# A nanobody against the selenium metabolism protein YedF

A tryptophan in a surface loop marks the site considered here on YedF, a bacterial sulfurtransferase-like selenium metabolism protein. Structures and outcomes alike are computed, so every statement about binding is a prediction, not a measurement.

Target sequence: MVMCGTDSLGSGDRELGGKLMTSFLRTLEEMGEELWQLVFVNSGVKLAIETSEVLDDLKRLERNGTTILVCGTCLTHFELLEKKQVGVTTNMLDIVTAMQLADKVINV

Starting nanobody: QVQLQESGGGLVQAGGSLRLSCAASGSTSSIEYMGWYRQAPGKEREQVAGITSDGTPLYADSVKGRFTISRDNDTVYLQMNSLKPEDTAVYYCAAYARNSERRRGYIIYWGQGTQVTVSS

Modelled complex:
Amino acid sequence: MVMCGTDSLGSGDRELGGKLMTSFLRTLEEMGEELWQLVFVNSGVKLAIETSEVLDDLKRLERNGTTILVCGTCLTHFELLEKKQVGVTTNMLDIVTAMQLADKVINV
Amino acid sequence: QVQLQESGGGLVQAGGSLRLSCAASGSTSSIEYMGWYRQAPGKEREQVAGITSDGTPLYADSVKGRFTISRDNDTVYLQMNSLKPEDTAVYYCAAYARNSERRRGYIIYWGQGTQVTVSS
């Protein structure tokens, strides 16, 4: 399971962090069936909306069998609930359940 | 390889109680977690409660103190007290099972759903 807590990989330069997140998500496609779940919380939910630079990458991941979970409370906070274009909108209990059942949690 | 059968839904007045049951059959030894989800018309499906194979319960904030999940072997119960009209939904049982043939985490099996209607 991979959890993205922001739309930027790492803290510091926002522009570089955005480019790194794009590169990271594209590289995740190489995991194939090993990546069963990808979770977006906080500002990370912005990666799953209609204007996202990585939307096509996320759609390919989902098509190839990765379950993508998007925090519903977070989407509502940013007024993006109607703009999500990939993944399943879910609640925190479902996210915590997924974390407890995962063999490994990678938080970025 | 896992089949789930829900029962116990129905119509109840606000403030009332219902008890849902979910019986699992088939390859039940692979089940690590069972949960109750609900979906109201026009809303997203949400988990309201779940229980691990060792009996540890989890609850959504919206139902804490009103709902109690319990497990007896391969049967899971959801005791729903102090029901509100906003609890009206189709309730689904879910079972999380390990797939020993693949390294994809787990498979989720779903029941057919049972309607719960809370009138004001």
């Amino acid at each position: 399971m991979v959890m993205c807590g922001t739309d930027s990989l790492g803290s510091g330069d926002r522009e570089l962090g955005g480019k790194l997140m794009t590169s990271f998500l594209r590289t995740l496609e190489e995991m194939g069936e090993e990546l069963w779940q990808l979770v977006f919380v906080n500002s990370g939910v912005k990666l799953a909306i209609e204007t996202s630079e990585v939307l096509d990458d996320l759609k390919r991941l989902e098509r190839n069998g990765t379950t993508i979970l998007v925090c519903g409370t977070c989407l509502t906070h940013f007024e993006l609930l109607e703009k999500k274009q990939v993944g399943v909108t879910t609640n925190m209990l479902d996210i915590v359940t997924a974390m407890q059942l995962a063999d490994k949690v990678i938080n970025v | 390889q896992v089949q789930l059968q829900e029962s116990g839904g129905g119509l109840v007045q606000a403030g009332g109680s219902l008890r849902l049951s979910c019986a699992a059959s088939g390859s039940t030894s692979s089940i690590e977690y069972m949960g109750w989800y609900r979906q109201a018309p026009g809303k997203e499906r949400e988990q309201v409660a779940g229980i691990t194979s060792d009996g540890t319960p989890l609850y959504a904030d919206s139902v804490k103190g009103r709902f109690t999940i319990s497990r007896d072997n391969d049967t899971v119960y959801l005791q729903m007290n102090s029901l509100k009209p906003e609890d009206t939904a189709v309730y689904y049982c879910a079972a999380y099972a390990r797939n020993s043939e693949r390294r994809r985490g787990y498979i989720i099996y779903w029941g057919q759903g049972t309607q719960v209607t809370v009138s004001s």

Numbering is sequential along each chain and follows no antibody scheme. The tryptophan, target W36, follows the acidic pair E33 and E34. The site also includes a helix bearing L93, D94, T97, Q100 and L101, then a loop bearing D103. Each mutant is built on, and compared with, the working design, meaning the best so far.

## R to H at position 102

Binder R102, in CDR3, has no stable contact with the target. With histidine, predicted binding holds steady, and the change is not kept. H102 makes no lasting contact either, which probably explains the indifference, although binder R104 now rests against target E34.

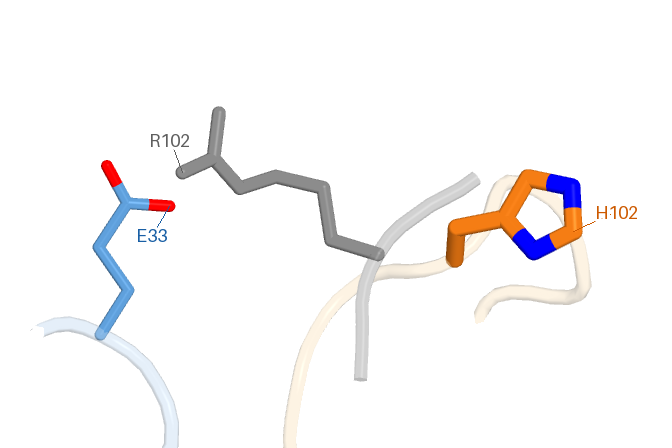
R to H at position 102 near target E33, with the old side chain gray, the new one orange and target residues blue. Only one of the repeated predictions is pictured each time, with dashes for its possible hydrogen bonds; some don't hold up in repeat predictions, and the text doesn't count them.

## R to N at position 102 and Y to V at position 106

This mutant alters the unengaged R102 along with binder Y106, a CDR3 residue lying against target W36 and L101. The pair makes no difference to predicted binding and is set aside. N102 stays free, while V106 keeps W36 but loses L101. Binder R104 may compensate, meeting W36 and hydrogen bonding to the target backbone at L35 and N64.

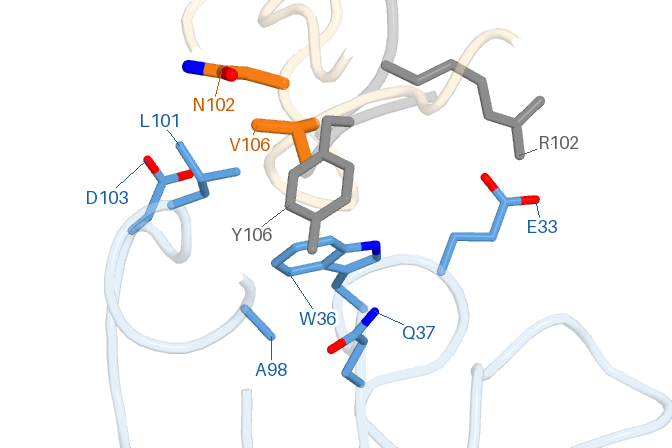
R to N at position 102 and Y to V at position 106, with target E33, W36 and L101.

## Y to V at position 59

Binder Y59, in CDR2, only grazes target L93. The valine mutant is predicted to bind no differently and is not retained. V59 is just as peripheral, suggesting that the ring adds little, and binder R104 picks up contact with target W36.

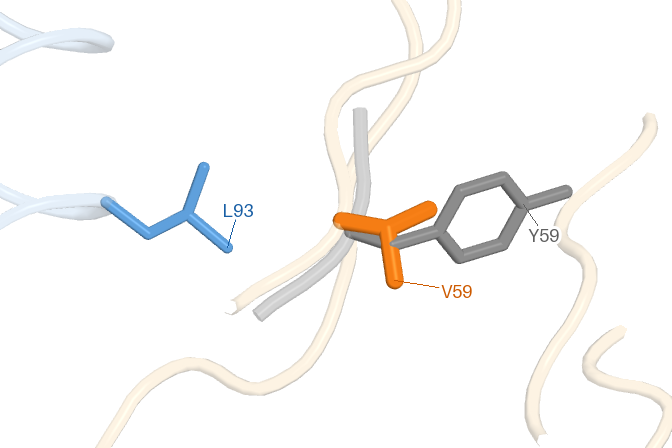
Y to V at position 59, with target L93.

## Y to V at position 33

Binder Y33, in CDR1, hydrogen bonds to target T97 and lies against T97 and L101. In the model, valine looks like a step backward, and it is rejected. The mutant cannot be placed reliably on the target. A short, branched, nonpolar side chain may fit this partly polar stretch of helix poorly.

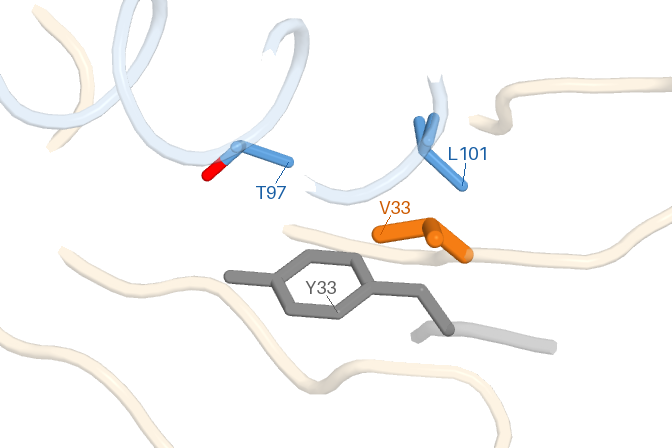
Y to V at position 33, with target T97 and L101.

## Y to N at position 33

The same tyrosine, with its T97 and L101 contacts, now becomes asparagine. Predicted engagement remains steady, and the working design keeps Y33. N33 touches target L101 but not T97. At target D94, binder Y37 gains packing while binder Q47 loses a hydrogen bond. The bond from position 33 to T97 thus seems dispensable, and asparagine's polarity or shape may suit the spot better than valine's.

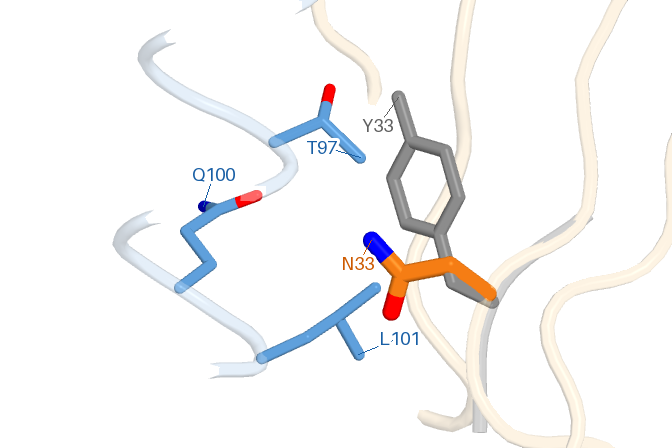
Y to N at position 33, with target T97, Q100 and L101.

## G to A at position 105 and Y to F at position 106

In CDR3, binder G105 skims target W36, while Y106 covers W36 and L101. Computed binding is essentially unchanged, and neither change is adopted. A105 settles against W36, and F106 preserves both contacts, so the tyrosine hydroxyl appears unnecessary. Binder R102 also forms hydrogen bonds to the target backbone at E33, L35 and G65, with no evident net benefit.

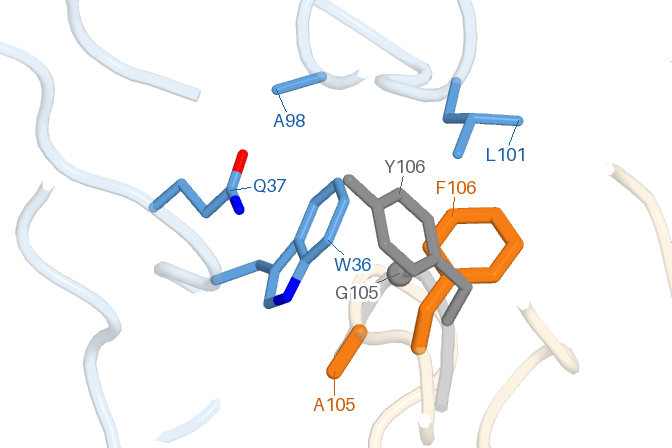
G to A at position 105 and Y to F at position 106, with target W36 and L101.

## R to V at position 98 and Y to L at position 106

Binder R98, in CDR3, forms a salt bridge with target D103, and Y106 sits against W36 and L101. Replacing both hurts predicted binding, so the pair is discarded. No dependable bound arrangement emerges. Valine cannot pair with an aspartate, but this mutant cannot separate that loss from the effect of L106.

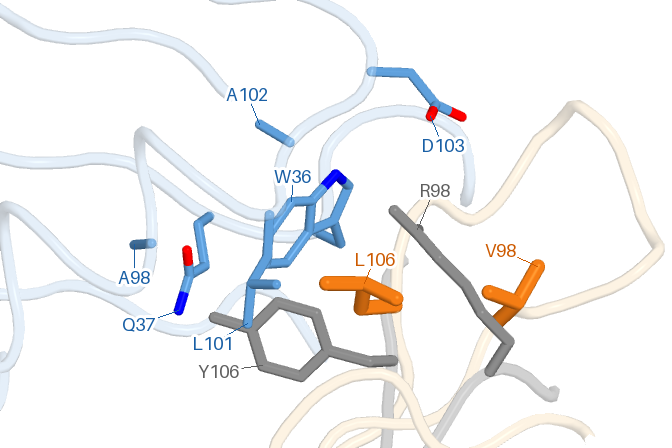
R to V at position 98 and Y to L at position 106, with target W36, L101 and D103.

## R to L at position 98

Here only R98, the partner of target D103, is replaced. The leucine mutant is predicted to bind worse and is dropped. Its position on the target is uncertain. Both mutants with a nonpolar residue here fare poorly, which suggests that the charge pair helps anchor CDR3.

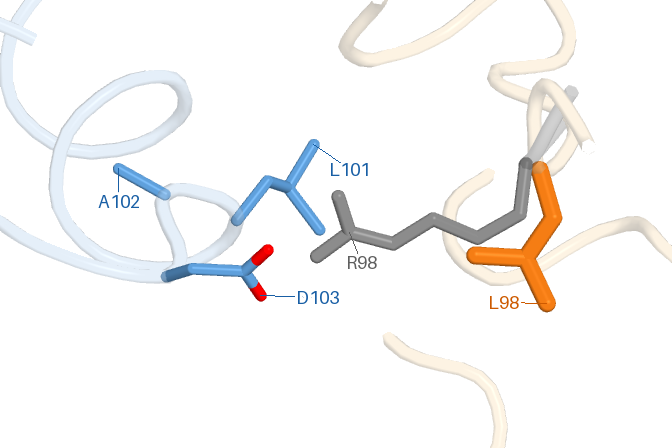
R to L at position 98, with target L101, A102 and D103.

## E to W at position 32

Binder E32, in CDR1, makes only glancing contact with target L101. Tryptophan looks like a setback in the prediction and is not kept. The model finds no convincing placement. The large ring may crowd neighboring residues, but so marginal a contact does not explain the result.

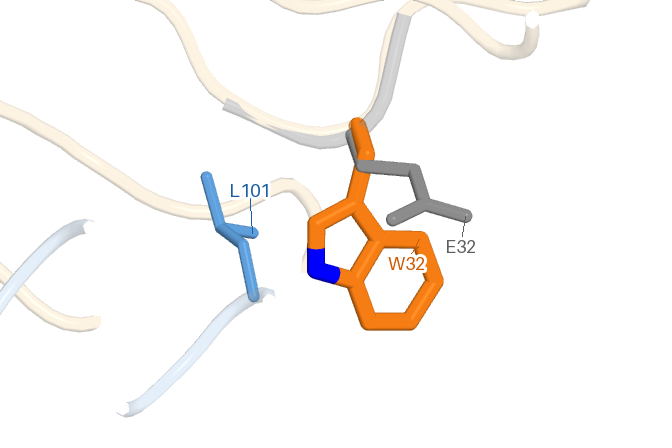
E to W at position 32, laid onto the earlier design's pose, with target L101.

## Y to K at position 96

Binder Y96, in CDR3, hydrogen bonds to target D94 and leans on L101. With lysine, predicted engagement fades, and the tyrosine stays. The complex cannot be modeled with confidence. Although lysine could in principle pair with D94, it lacks the broad ring that probably suits L101.

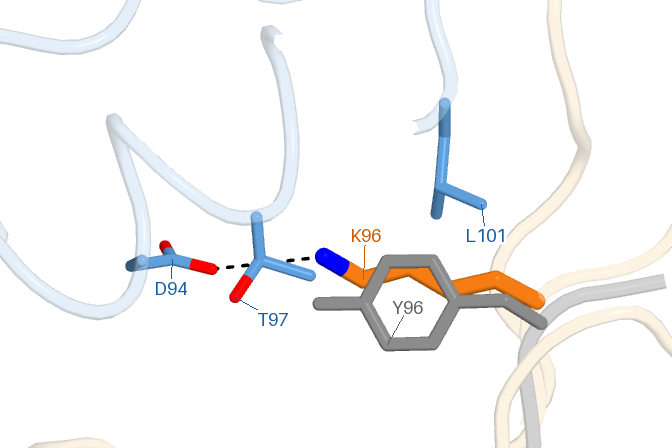
Y to K at position 96, with target D94, T97 and L101.

## G to V at position 105

Binder G105 has no side chain and only brushes target W36. With valine, predicted binding improves, and this mutant becomes the working design. V105 rests against W36, and binder L58 gains contact with target Q100. Alanine also reached W36, in a double mutant with no net gain, so valine's larger nonpolar surface may be what counts.

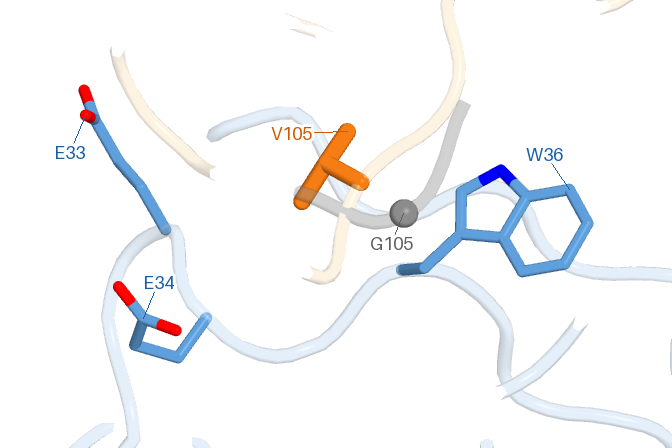
G to V at position 105, with target E33, E34 and W36.

## M to R at position 34 and R to H at position 102

Binder M34, in CDR1, has no persistent target contact, whereas R102 now lies against target E33 and forms a salt bridge with it. Together the changes help predicted binding, and both are carried forward. Binder R34 stays out of contact, while H102 touches and hydrogen bonds to both target E33 and E34. Bridging the glutamates is a plausible benefit, but histidine alone was neutral in the starting design, and neither change can be credited separately.

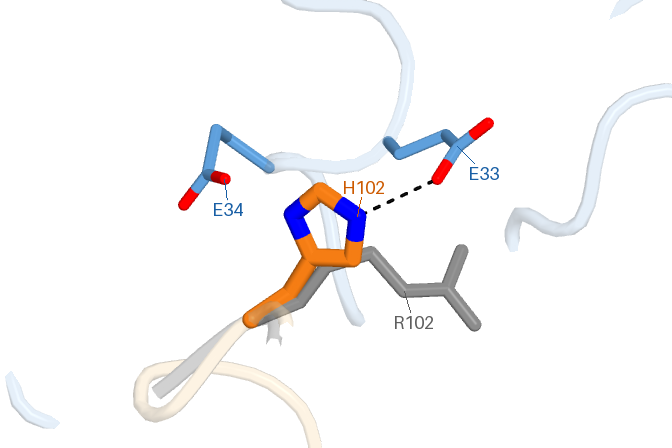
R to H at position 102, with target E33 and E34.

## T to L at position 52

Binder T52, in CDR2, is just within reach of target Q100. The leucine mutant is predicted to bind better and becomes the working design. L52 lies across Q100 and L101, and binder L58 meets target T97. Binder Y33 loses its hydrogen bond to T97, and binder Y37 loses both its bond and its packing with D94. Better nonpolar coverage of the helix apparently outweighs these losses.

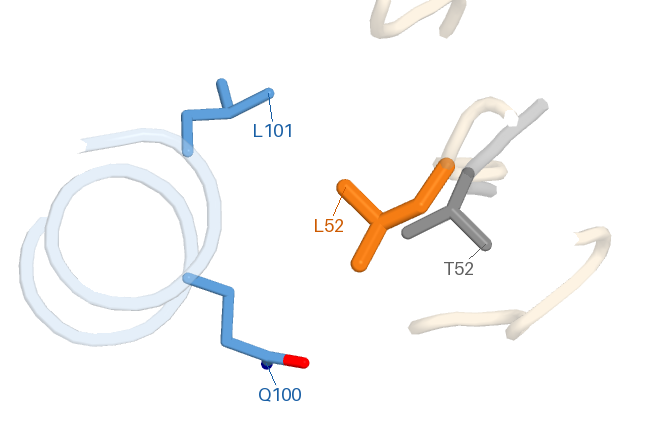
T to L at position 52, with target Q100 and L101.

## D to G at position 54

Binder D54, in CDR2, makes no regular contact with the target. In the model, glycine looks like a large step backward, and it is rejected. No trustworthy complex results. Target contacts offer no explanation, though glycine may loosen the loop that presents L52.

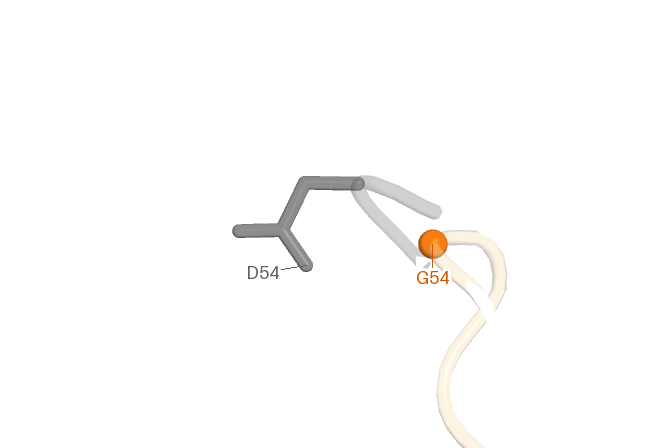
D to G at position 54, with no target residue close enough to draw.

## S to R at position 53

Neighboring binder S53 is likewise unengaged. With arginine, predicted engagement stays level, and the working design is unchanged. R53 finds no lasting partner, so its added length and charge probably go unused.

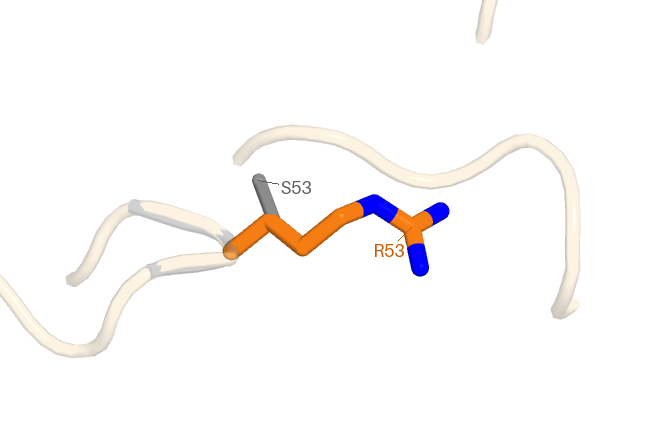
S to R at position 53, with no target residue close enough to draw.

## Y to M at position 59 and Y to S at position 96

Binder Y59 still grazes target L93, while Y96 now lies against W36 and L101. Predicted binding deteriorates sharply, and the pair is discarded. The model cannot settle on a bound position. Losing the ring at 96 is the likelier cause, since lysine there was unfavorable and valine at 59 was tolerated, but neither change is isolated.

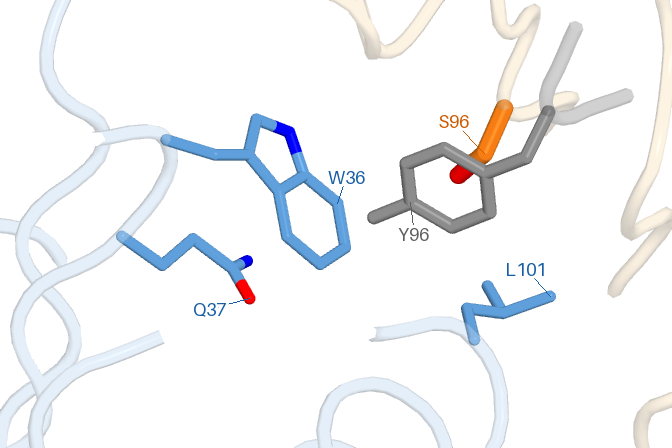
Y to S at position 96, with target W36, Q37 and L101.

## What the predictions favor for this target

The best design carries four changes: M to R at position 34, T to L at position 52, R to H at position 102 and G to V at position 105. It is predicted to bind far better than the start, and its modeled interface is moderately confident.

Final nanobody: QVQLQESGGGLVQAGGSLRLSCAASGSTSSIEYRGWYRQAPGKEREQVAGILSDGTPLYADSVKGRFTISRDNDTVYLQMNSLKPEDTAVYYCAAYARNSEHRRVYIIYWGQGTQVTVSS

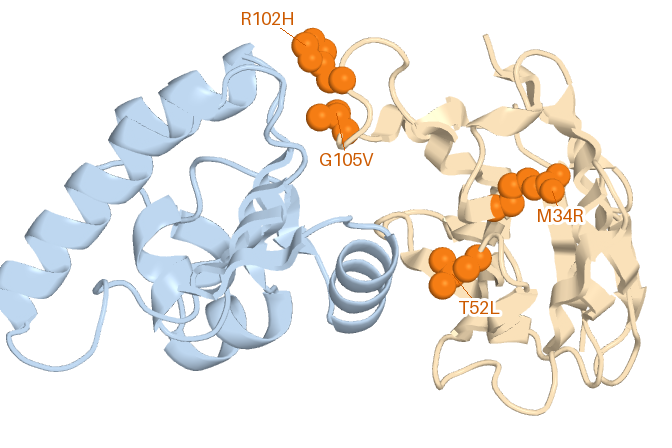
The whole final complex, with the target pale blue, the binder pale orange and side chains that differ from the start as orange spheres.

The predictions favor nonpolar coverage of target W36 and L101. Binder Y96 and Y106 touch both, V105 adds to W36, and L52 and Y33 add to L101. The ring at 96 appears important, whereas 106 tolerates phenylalanine or valine in the pairs tried, and 33 accepts asparagine.

Around this core, the models favor polar partners for the target's acidic residues: R98 for D103, H102 for E33 and E34, and framework Q47 for D94 as well as T97. Binder R104 sits near target K104, a possible repulsion that remains untested.

The changes predicted to be worth avoiding are nonpolar replacements for R98, loss of the ring at 96, valine at 33, tryptophan at 32 and glycine at 54, even though D54 has no steady contact with the target.